Designing a minibinder against a Roadblock/LC7 domain protein

The target is a Roadblock/LC7 domain protein from Teredinibacter turnerae.

Target sequence: MKKIASDLIPIVEEHCKQLLQETSGVFTVVLATADGFDIASASIRGTDPAKIAAMSSSMMSICAAAADETHLGSTNGMTITSDKGLLYSTYIEINGLNYILCVIADSSVIQAQVIYRCNDLSKRLKFL

Starting binder sequence: SRRLIRFYRRLIRILRRKIRIWQRAIRDNPGISKQKAKALNDVIDLFKSIIAALQKLIAELEQ

Structure prediction before any mutation:
């Protein structure tokens, strides 16, 4: 298993900060292992990245079970849409291992922009 | 129905697996920060209450 080297974590956090800065309405970005352990984060609110990582990992597993029941194939991501904003989680691949990228934004955000920026970050981290 | 009960049991298994993984990580990682350990334990407590609610729903469907 190719874990992200500890000396590369500051680089990953800088990418999380960049996504936060470039995407209007985003206030939290968390990268986590598939099992729900936070690796890197950036936030402009008092956030608990360990809770976000654990909840996102569990919600993705539940979404995968629901996708199986409805014959949708592999689960790539999920969105929670709420009156005060949205949470977007997606799998991204870094050095052949899947991670979870979770983005939380207020109601001003454009979801297509969040998806685009997450895909862009995924490309930048793919061969880290 | 039997299909719904089966799906609820699958959800319970998913939640229990996550709880087990996090409890083991807290137990086996003495360097874990008190803040991270508390965060994981809070989520564990929430998931236990969700499991109890799912078990109650299954029991109601089985009567």
């Amino acid at each position: 298993m190719k874990k992200i080297a500890s000396d590369l974590i500051p680089i990953v956090e800088e990418h999380c900060k960049q996504l936060l800065q470039e995407t209007s309405g985003v206030f939290t970005v968390v990268l986590a292992t598939a099992d729900g352990f936070d690796i890197a984060s950036a936030s402009i609110r008092g956030t608990d990245p360990a809770k976000i990582a654990a909840m996102s990992s569990s919600m993705m597993s539940i979404c995968a079970a629901a996708a199986d029941e409805t014959h949708l194939g592999s689960t790539n991501g999920m969105t929670i849409t709420s009156d005060k904003g949205l949470l977007y989680s997606t799998y991204i691949e870094i050095n052949g291992l899947n991670y979870i990228l979770c983005v939380i934004a207020d109601s001003s955000v454009i979801q297509a922009q969040v998806i685009y920026r997450c895909n862009d970050l995924s490309k930048r981290l793919k061969f880290l | 129905s039997r299909r719904l009960i089966r799906f609820y049991r699958r959800l319970i298994r998913i939640l229990r697996r996550k709880i087990r993984i996090w409890q083991r990580a807290i137990r086996d990682n003495p360097g874990i920060s008190k803040q991270k350990a508390k965060a994981l334990n809070d989520v564990i407590d929430l998931f236990k209450s969700i499991i109890a609610a799912l078990q109650k729903l299954i029991a109601e469907l089985e009567q």

All structures and outcomes here are computed rather than measured, with each effect inferred by comparing predicted interfaces.

The first variant, R17->M in helix 1 of the binder, scores about level with the starting design. R17 forms a salt bridge with D35 in a target loop, while methionine finds no lasting partner. That ion pair appears to contribute little, perhaps because water competes for both charges. The starting design remains the running best.

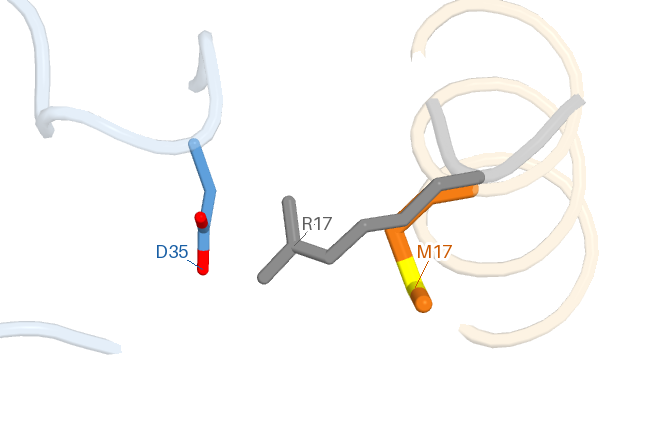
R17->M beside target D35, with the old side chain in gray, the new one in orange and target residues in blue. Throughout, dashed lines are the polar contacts of just the one model drawn; a bond that most other predictions lack is treated as absent in the text.

With D42->N in binder helix 2, the modelled interaction gets weaker. D42 rests against target K51 and forms a salt bridge with it. Asparagine has nearly the same shape but no charge, and the model can no longer place the binder reliably. This suggests that the charge matters here, although the new contacts cannot be read. D42 stays.

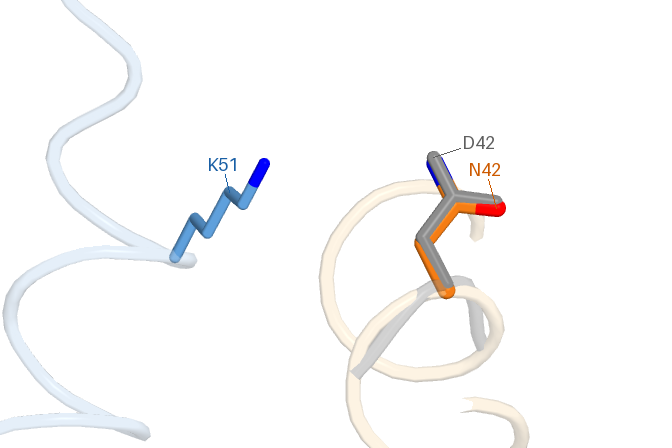
D42->N with target K51.

A39->S, also in helix 2, is predicted to bind better. Alanine only touches target K51, whereas serine keeps that contact and adds a hydrogen bond to D48 in a target loop. A hydroxyl seems to supply a partner for the carboxylate at little cost in space. This variant becomes the running best.

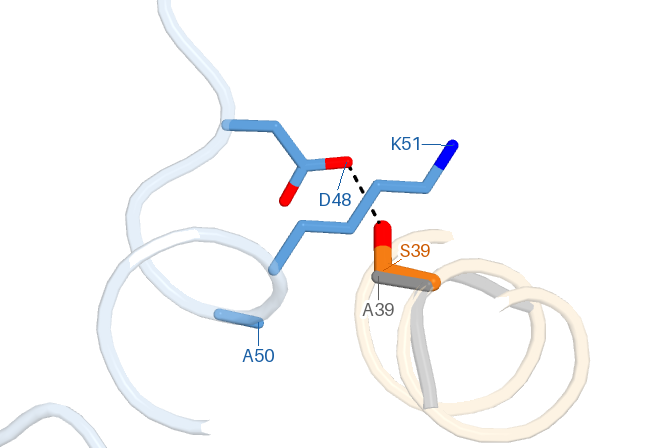
A39->S with target D48, A50 and K51.

For F47->N in helix 2, the predicted effect is large and positive. The phenylalanine ring lies against target S58, and the asparagine amide hydrogen-bonds to it instead. Elsewhere, binder K18 gains a hydrogen bond to target S61 and binder K36 gains contact with target A50. A smaller, polar group probably suits the serine and lets both helices settle more closely. N47 joins S39 in the running best.

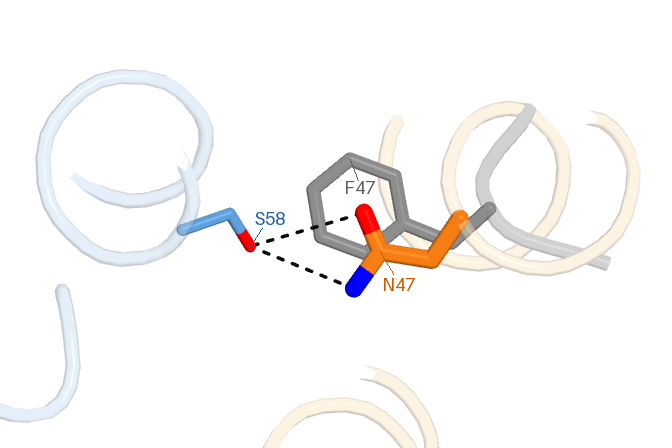
F47->N with target S58.

K36->E in helix 2 scores far below the running best. The lysine forms a salt bridge with target D38 and leans on target A50. Glutamate loses both interactions and puts a negative charge near D38. Trading attraction for repulsion is the likely cause, and K36 is retained.

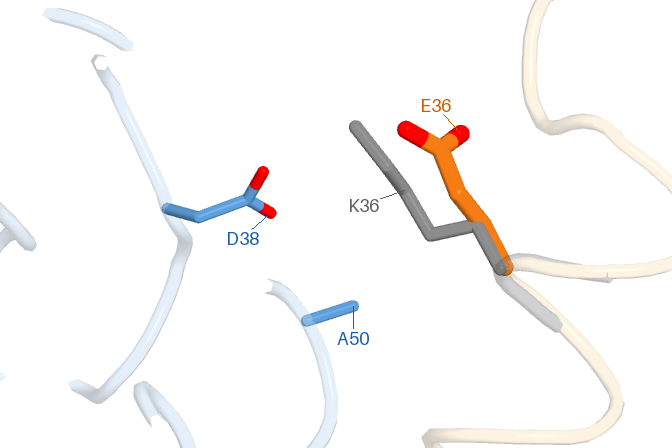
K36->E with target D38 and A50.

The helix 2 pair V43->A/L46->K makes the modelled interaction much weaker. V43 fits against target K51, A54 and M55, but alanine only grazes A54. L46 touches target M55, while lysine has no persistent contact. Target A50 also changes partners, from binder K36 to S39. Both mutations remove nonpolar contact around M55, a plausible cause, but their shares cannot be separated. Neither is kept.

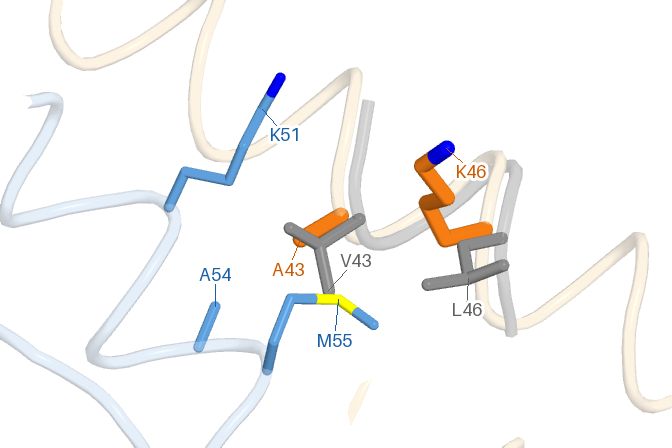
V43->A/L46->K with target K51, A54 and M55.

A37->V/L46->W, again in helix 2, scores above the running best. Position 37 makes no sustained contact with the target as either alanine or valine. At position 46, leucine reaches target M55, whereas tryptophan covers both M55 and M59. Flexible methionines fit well against aromatic rings, so the broader contact is a reasonable explanation, though an indirect contribution from V37 cannot be excluded. Both mutations enter the running best, alongside S39 and N47.

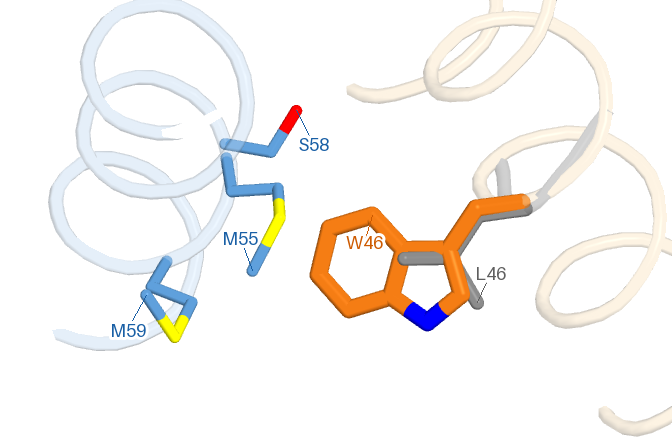
L46->W with target M55, S58 and M59.

W22->Y/S39->G, with one mutation in each helix, is predicted to bind worse. W22 hydrogen-bonds to the backbone of target D35 and lies against target F37 and A54. Tyrosine preserves these contacts and adds a hydrogen bond to the A54 backbone. Glycine, however, loses the serine's bond to target D48. Binder K18 picks up target D35 and S58, while binder I21 loses D35. The missing hydroxyl and glycine's low helix propensity may be responsible, but tyrosine could contribute too. The pair is dropped.

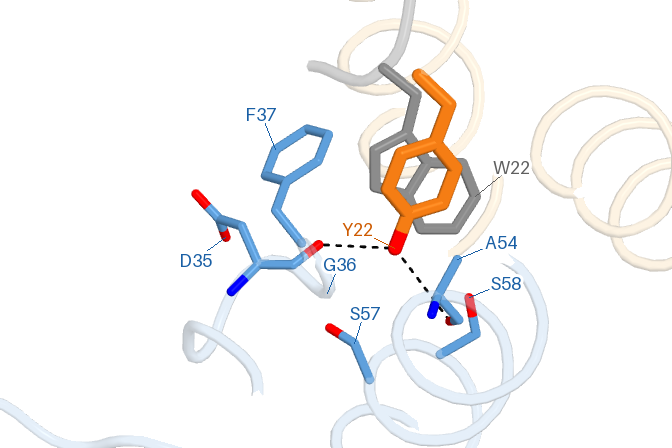
W22->Y with target D35, G36, F37, A54, S57 and S58.

L11->F in helix 1 has a strongly negative predicted effect. Leucine sits against target I62, and phenylalanine reaches both I62 and A65. Binder I14 gains contact with target S61, but binder F7 loses its contact with A65. The larger ring may crowd its neighbor, so an added contact need not mean a better fit. L11 stays.

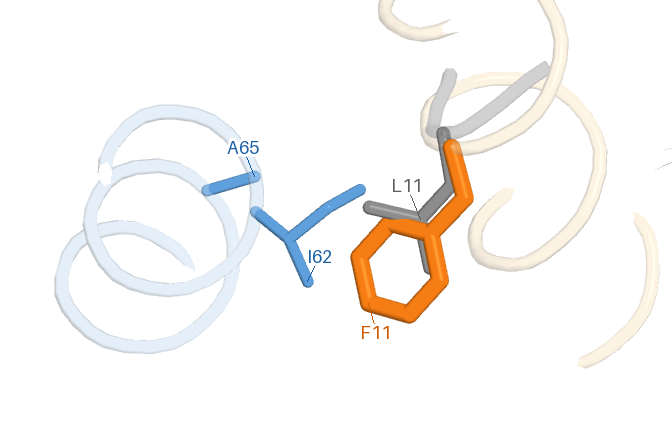
L11->F with target I62 and A65.

D42->E leaves the modelled interaction essentially unchanged. Glutamate keeps the salt bridge with target K51, although it no longer nestles against that residue and brings its charge close to target D48. Together with the asparagine result, this suggests that a negative charge matters more than side-chain length here. The running best keeps D42.

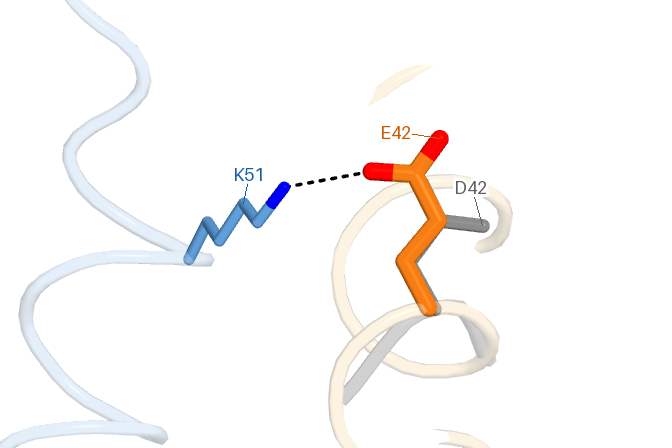
D42->E with target K51.

With I14->Q in helix 1, the design is predicted to bind much worse. Isoleucine by now only brushes target S61 and A65, while glutamine lies more fully against S61. Binder K18 loses its hydrogen bond to S61 and turns toward the target loop, bonding to the A34 backbone and pairing with D35. Glutamine may disturb the placement of K18, or isoleucine may support the binder's own fold. I14 is retained.

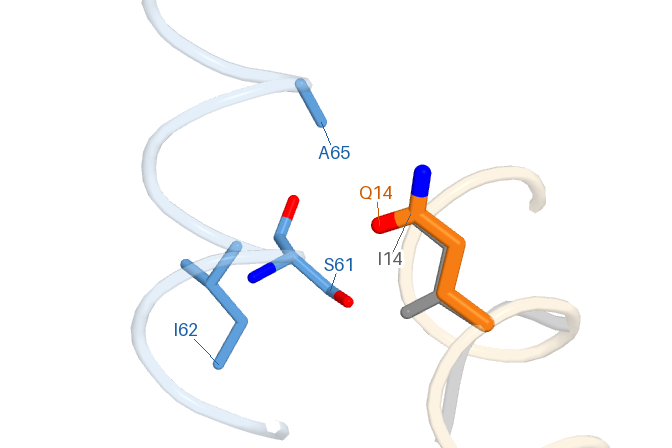
I14->Q with target S61, I62 and A65.

L40->A/D42->N in helix 2 falls far below the running best. L40 has only slight contact with target A54, and D42 supplies the salt bridge to target K51. The variant has no reliably predicted binding position. D42->N was already unfavorable alone in the starting design, and trimming L40 might also loosen the binder's core, but this pair does not isolate that effect. Neither mutation is carried forward.

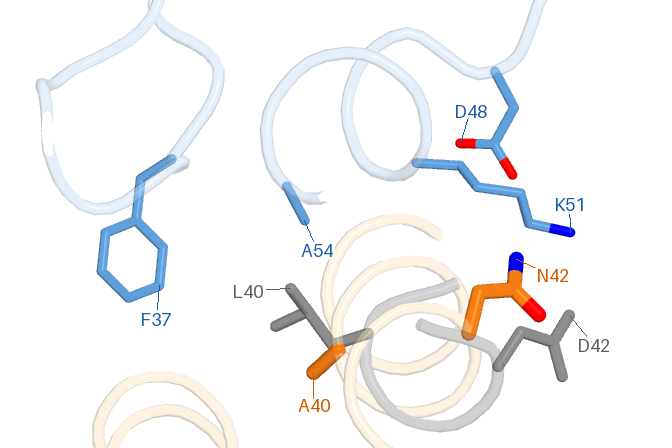
L40->A/D42->N laid onto the earlier design's pose, with target F37, D48, K51 and A54.

After F7->M in helix 1, the modelled interaction is much weaker. The phenylalanine ring covers A65, A66 and E69 on a target helix, and methionine makes only glancing contact with them. Alanines leave a shallow surface that a broad ring probably covers better than a thin, flexible chain. F7 stays.

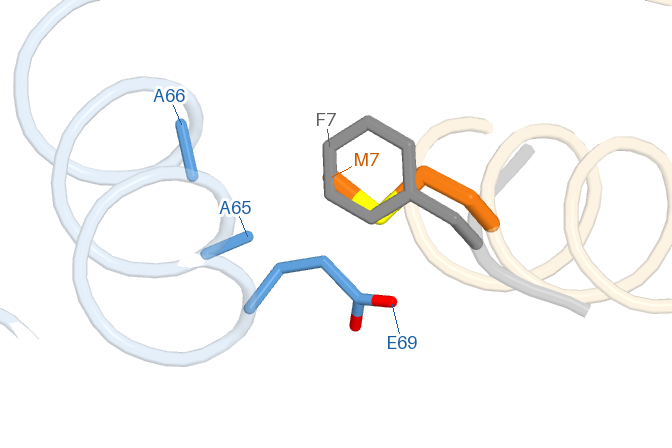
F7->M with target A65, A66 and E69.

The predicted effect of I21->R in helix 1 is negative. Isoleucine rests on D35 and F37 in the target loop. Arginine forms a salt bridge with D35, but binder R17 loses its own, and the contact with F37 disappears. The design thus appears to swap one ion pair for another while giving up nonpolar contact, and the mutation is discarded.

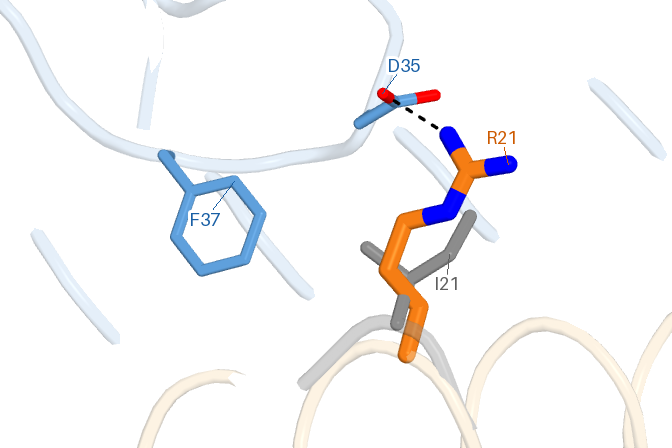
I21->R with target D35 and F37.

I21->L also scores below the running best. Leucine keeps the contact with target D35 but misses F37. Since both replacements lose F37, reaching that ring is probably what matters, and isoleucine's branching seems to achieve it where an equally hydrophobic isomer does not. I21 is kept.

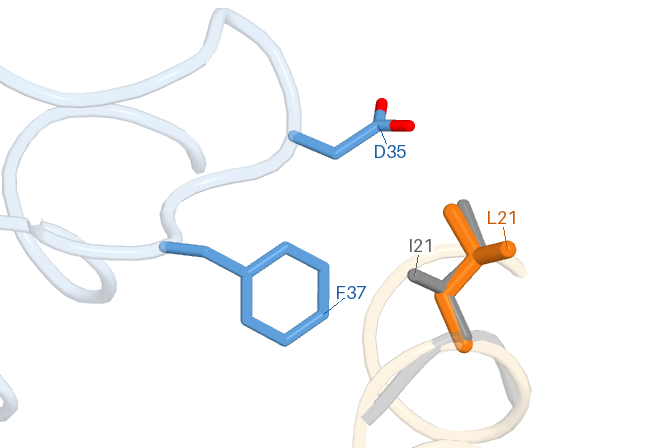
I21->L with target D35 and F37.

K18->S in helix 1 weakens the modelled interaction sharply. Lysine hydrogen-bonds to target S57 and S61, while serine holds no contact with the target. Binder I14 gains contact with S61, evidently without compensating. Serine can form hydrogen bonds but is presumably too short to reach these partners, so K18 remains.

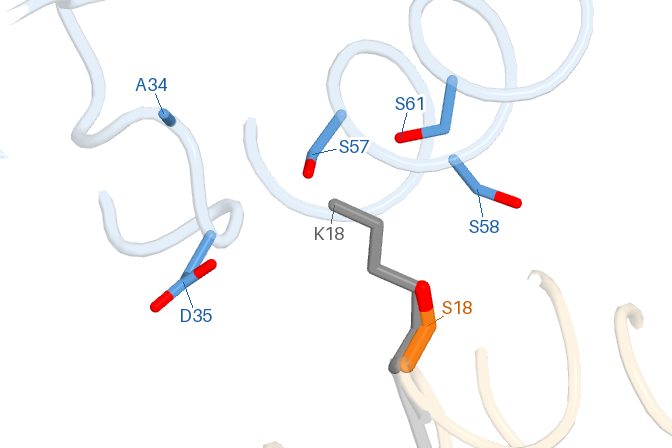
K18->S with target A34, D35, S57, S58 and S61.

R3->E/F7->Y in helix 1 is predicted to bind far worse. R3 skims target E69, and glutamate loses that contact. Tyrosine covers target A65, A66 and E69 just as phenylalanine does. The contacts do little to explain so large a drop. Reversing a charge near an acidic surface could be costly, as could burying the tyrosine hydroxyl, and the pair cannot distinguish these. Both are left out.

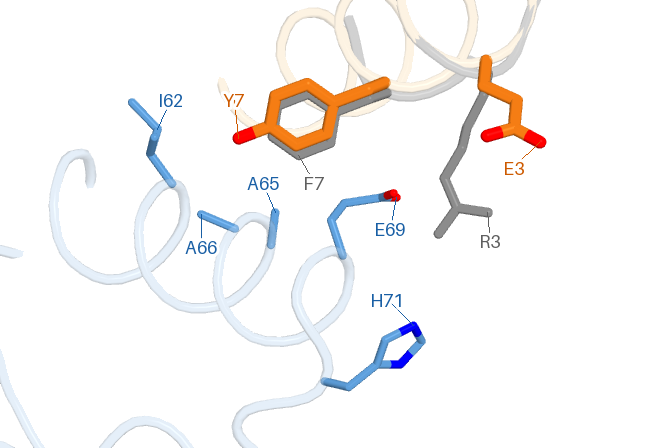
R3->E/F7->Y with target I62, A65, A66, E69 and H71.

For W22->D in helix 1, the predicted effect is large and negative. Aspartate loses the hydrogen bond to the backbone of target D35 and scarcely reaches target F37 and A54, while binder K18 gains contact with target S58. Tryptophan offers both a broad nonpolar face and a hydrogen-bond donor, as did tyrosine. A short carboxylate offers neither and brings negative charge toward an acidic loop, which probably accounts for the loss. W22 stays.

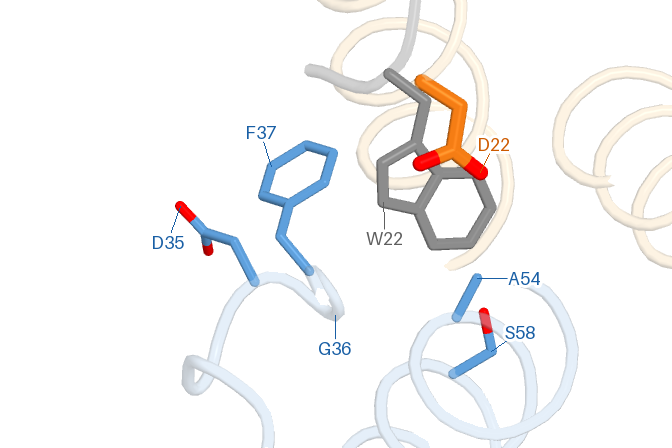
W22->D with target D35, G36, F37, A54 and S58.

K18->M/V43->L, spanning both helices, scores far below the running best. The original lysine bonds to target S57 and S61, and the valine fits against target K51, A54 and M55. The model gives no trustworthy arrangement for the new complex. Methionine lacks the lysine's amino group and leucine may be too bulky for the valine's place, but either explanation is tentative. Both are dropped.

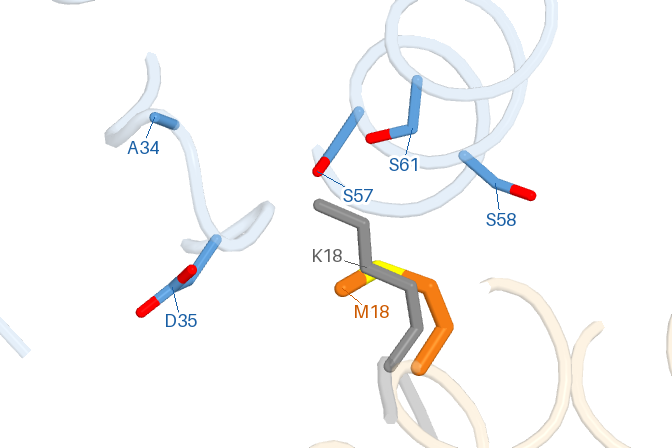
K18->M with target A34, D35, S57, S58 and S61.

The overall best design carries A37->V/A39->S/L46->W/F47->N, all in helix 2. It is predicted to bind far better than the starting design, and its interface is modelled with confidence.

Final binder sequence: SRRLIRFYRRLIRILRRKIRIWQRAIRDNPGISKQKVKSLNDVIDWNKSIIAALQKLIAELEQ

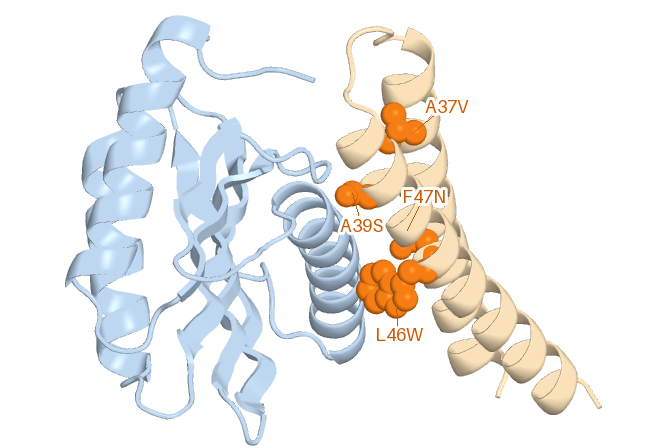
The final complex, with the target in pale blue, the binder in pale orange and the side chains that differ from the start as orange spheres.

Along binder helix 1, the predictions favor phenylalanine at 7 over target A65, A66 and E69, leucine at 11 against target I62, and isoleucine at 14. They favor a long hydrogen-bond donor, lysine, at 18 for target S57 and S61. Around target F37, they favor isoleucine at 21 and tryptophan at 22, which also bonds to the D35 backbone. Binder R10 pairs with target D68 and binder A25 touches F37, but neither was varied, and the salt bridge from binder R17 appears dispensable.

Along binder helix 2, the predictions favor a positive charge at 36 for target D38, a small hydroxyl at 39 for target D48, and a negative charge at 42 for target K51. Asparagine at 47, facing target S58, gives the largest predicted gain. Valine at 43 and tryptophan at 46 suit the surface formed by target A54, M55 and M59, although the evidence for both comes from paired mutations.

In the binder, the predictions argue against an acid at 22 or 36, a neutral amide at 14 or 42, a bulky ring at 11 or 47, and replacements that lose the reach of F7, K18 or I21. What they favor overall is closely fitted nonpolar contact, with polar groups placed where the target offers a matching partner.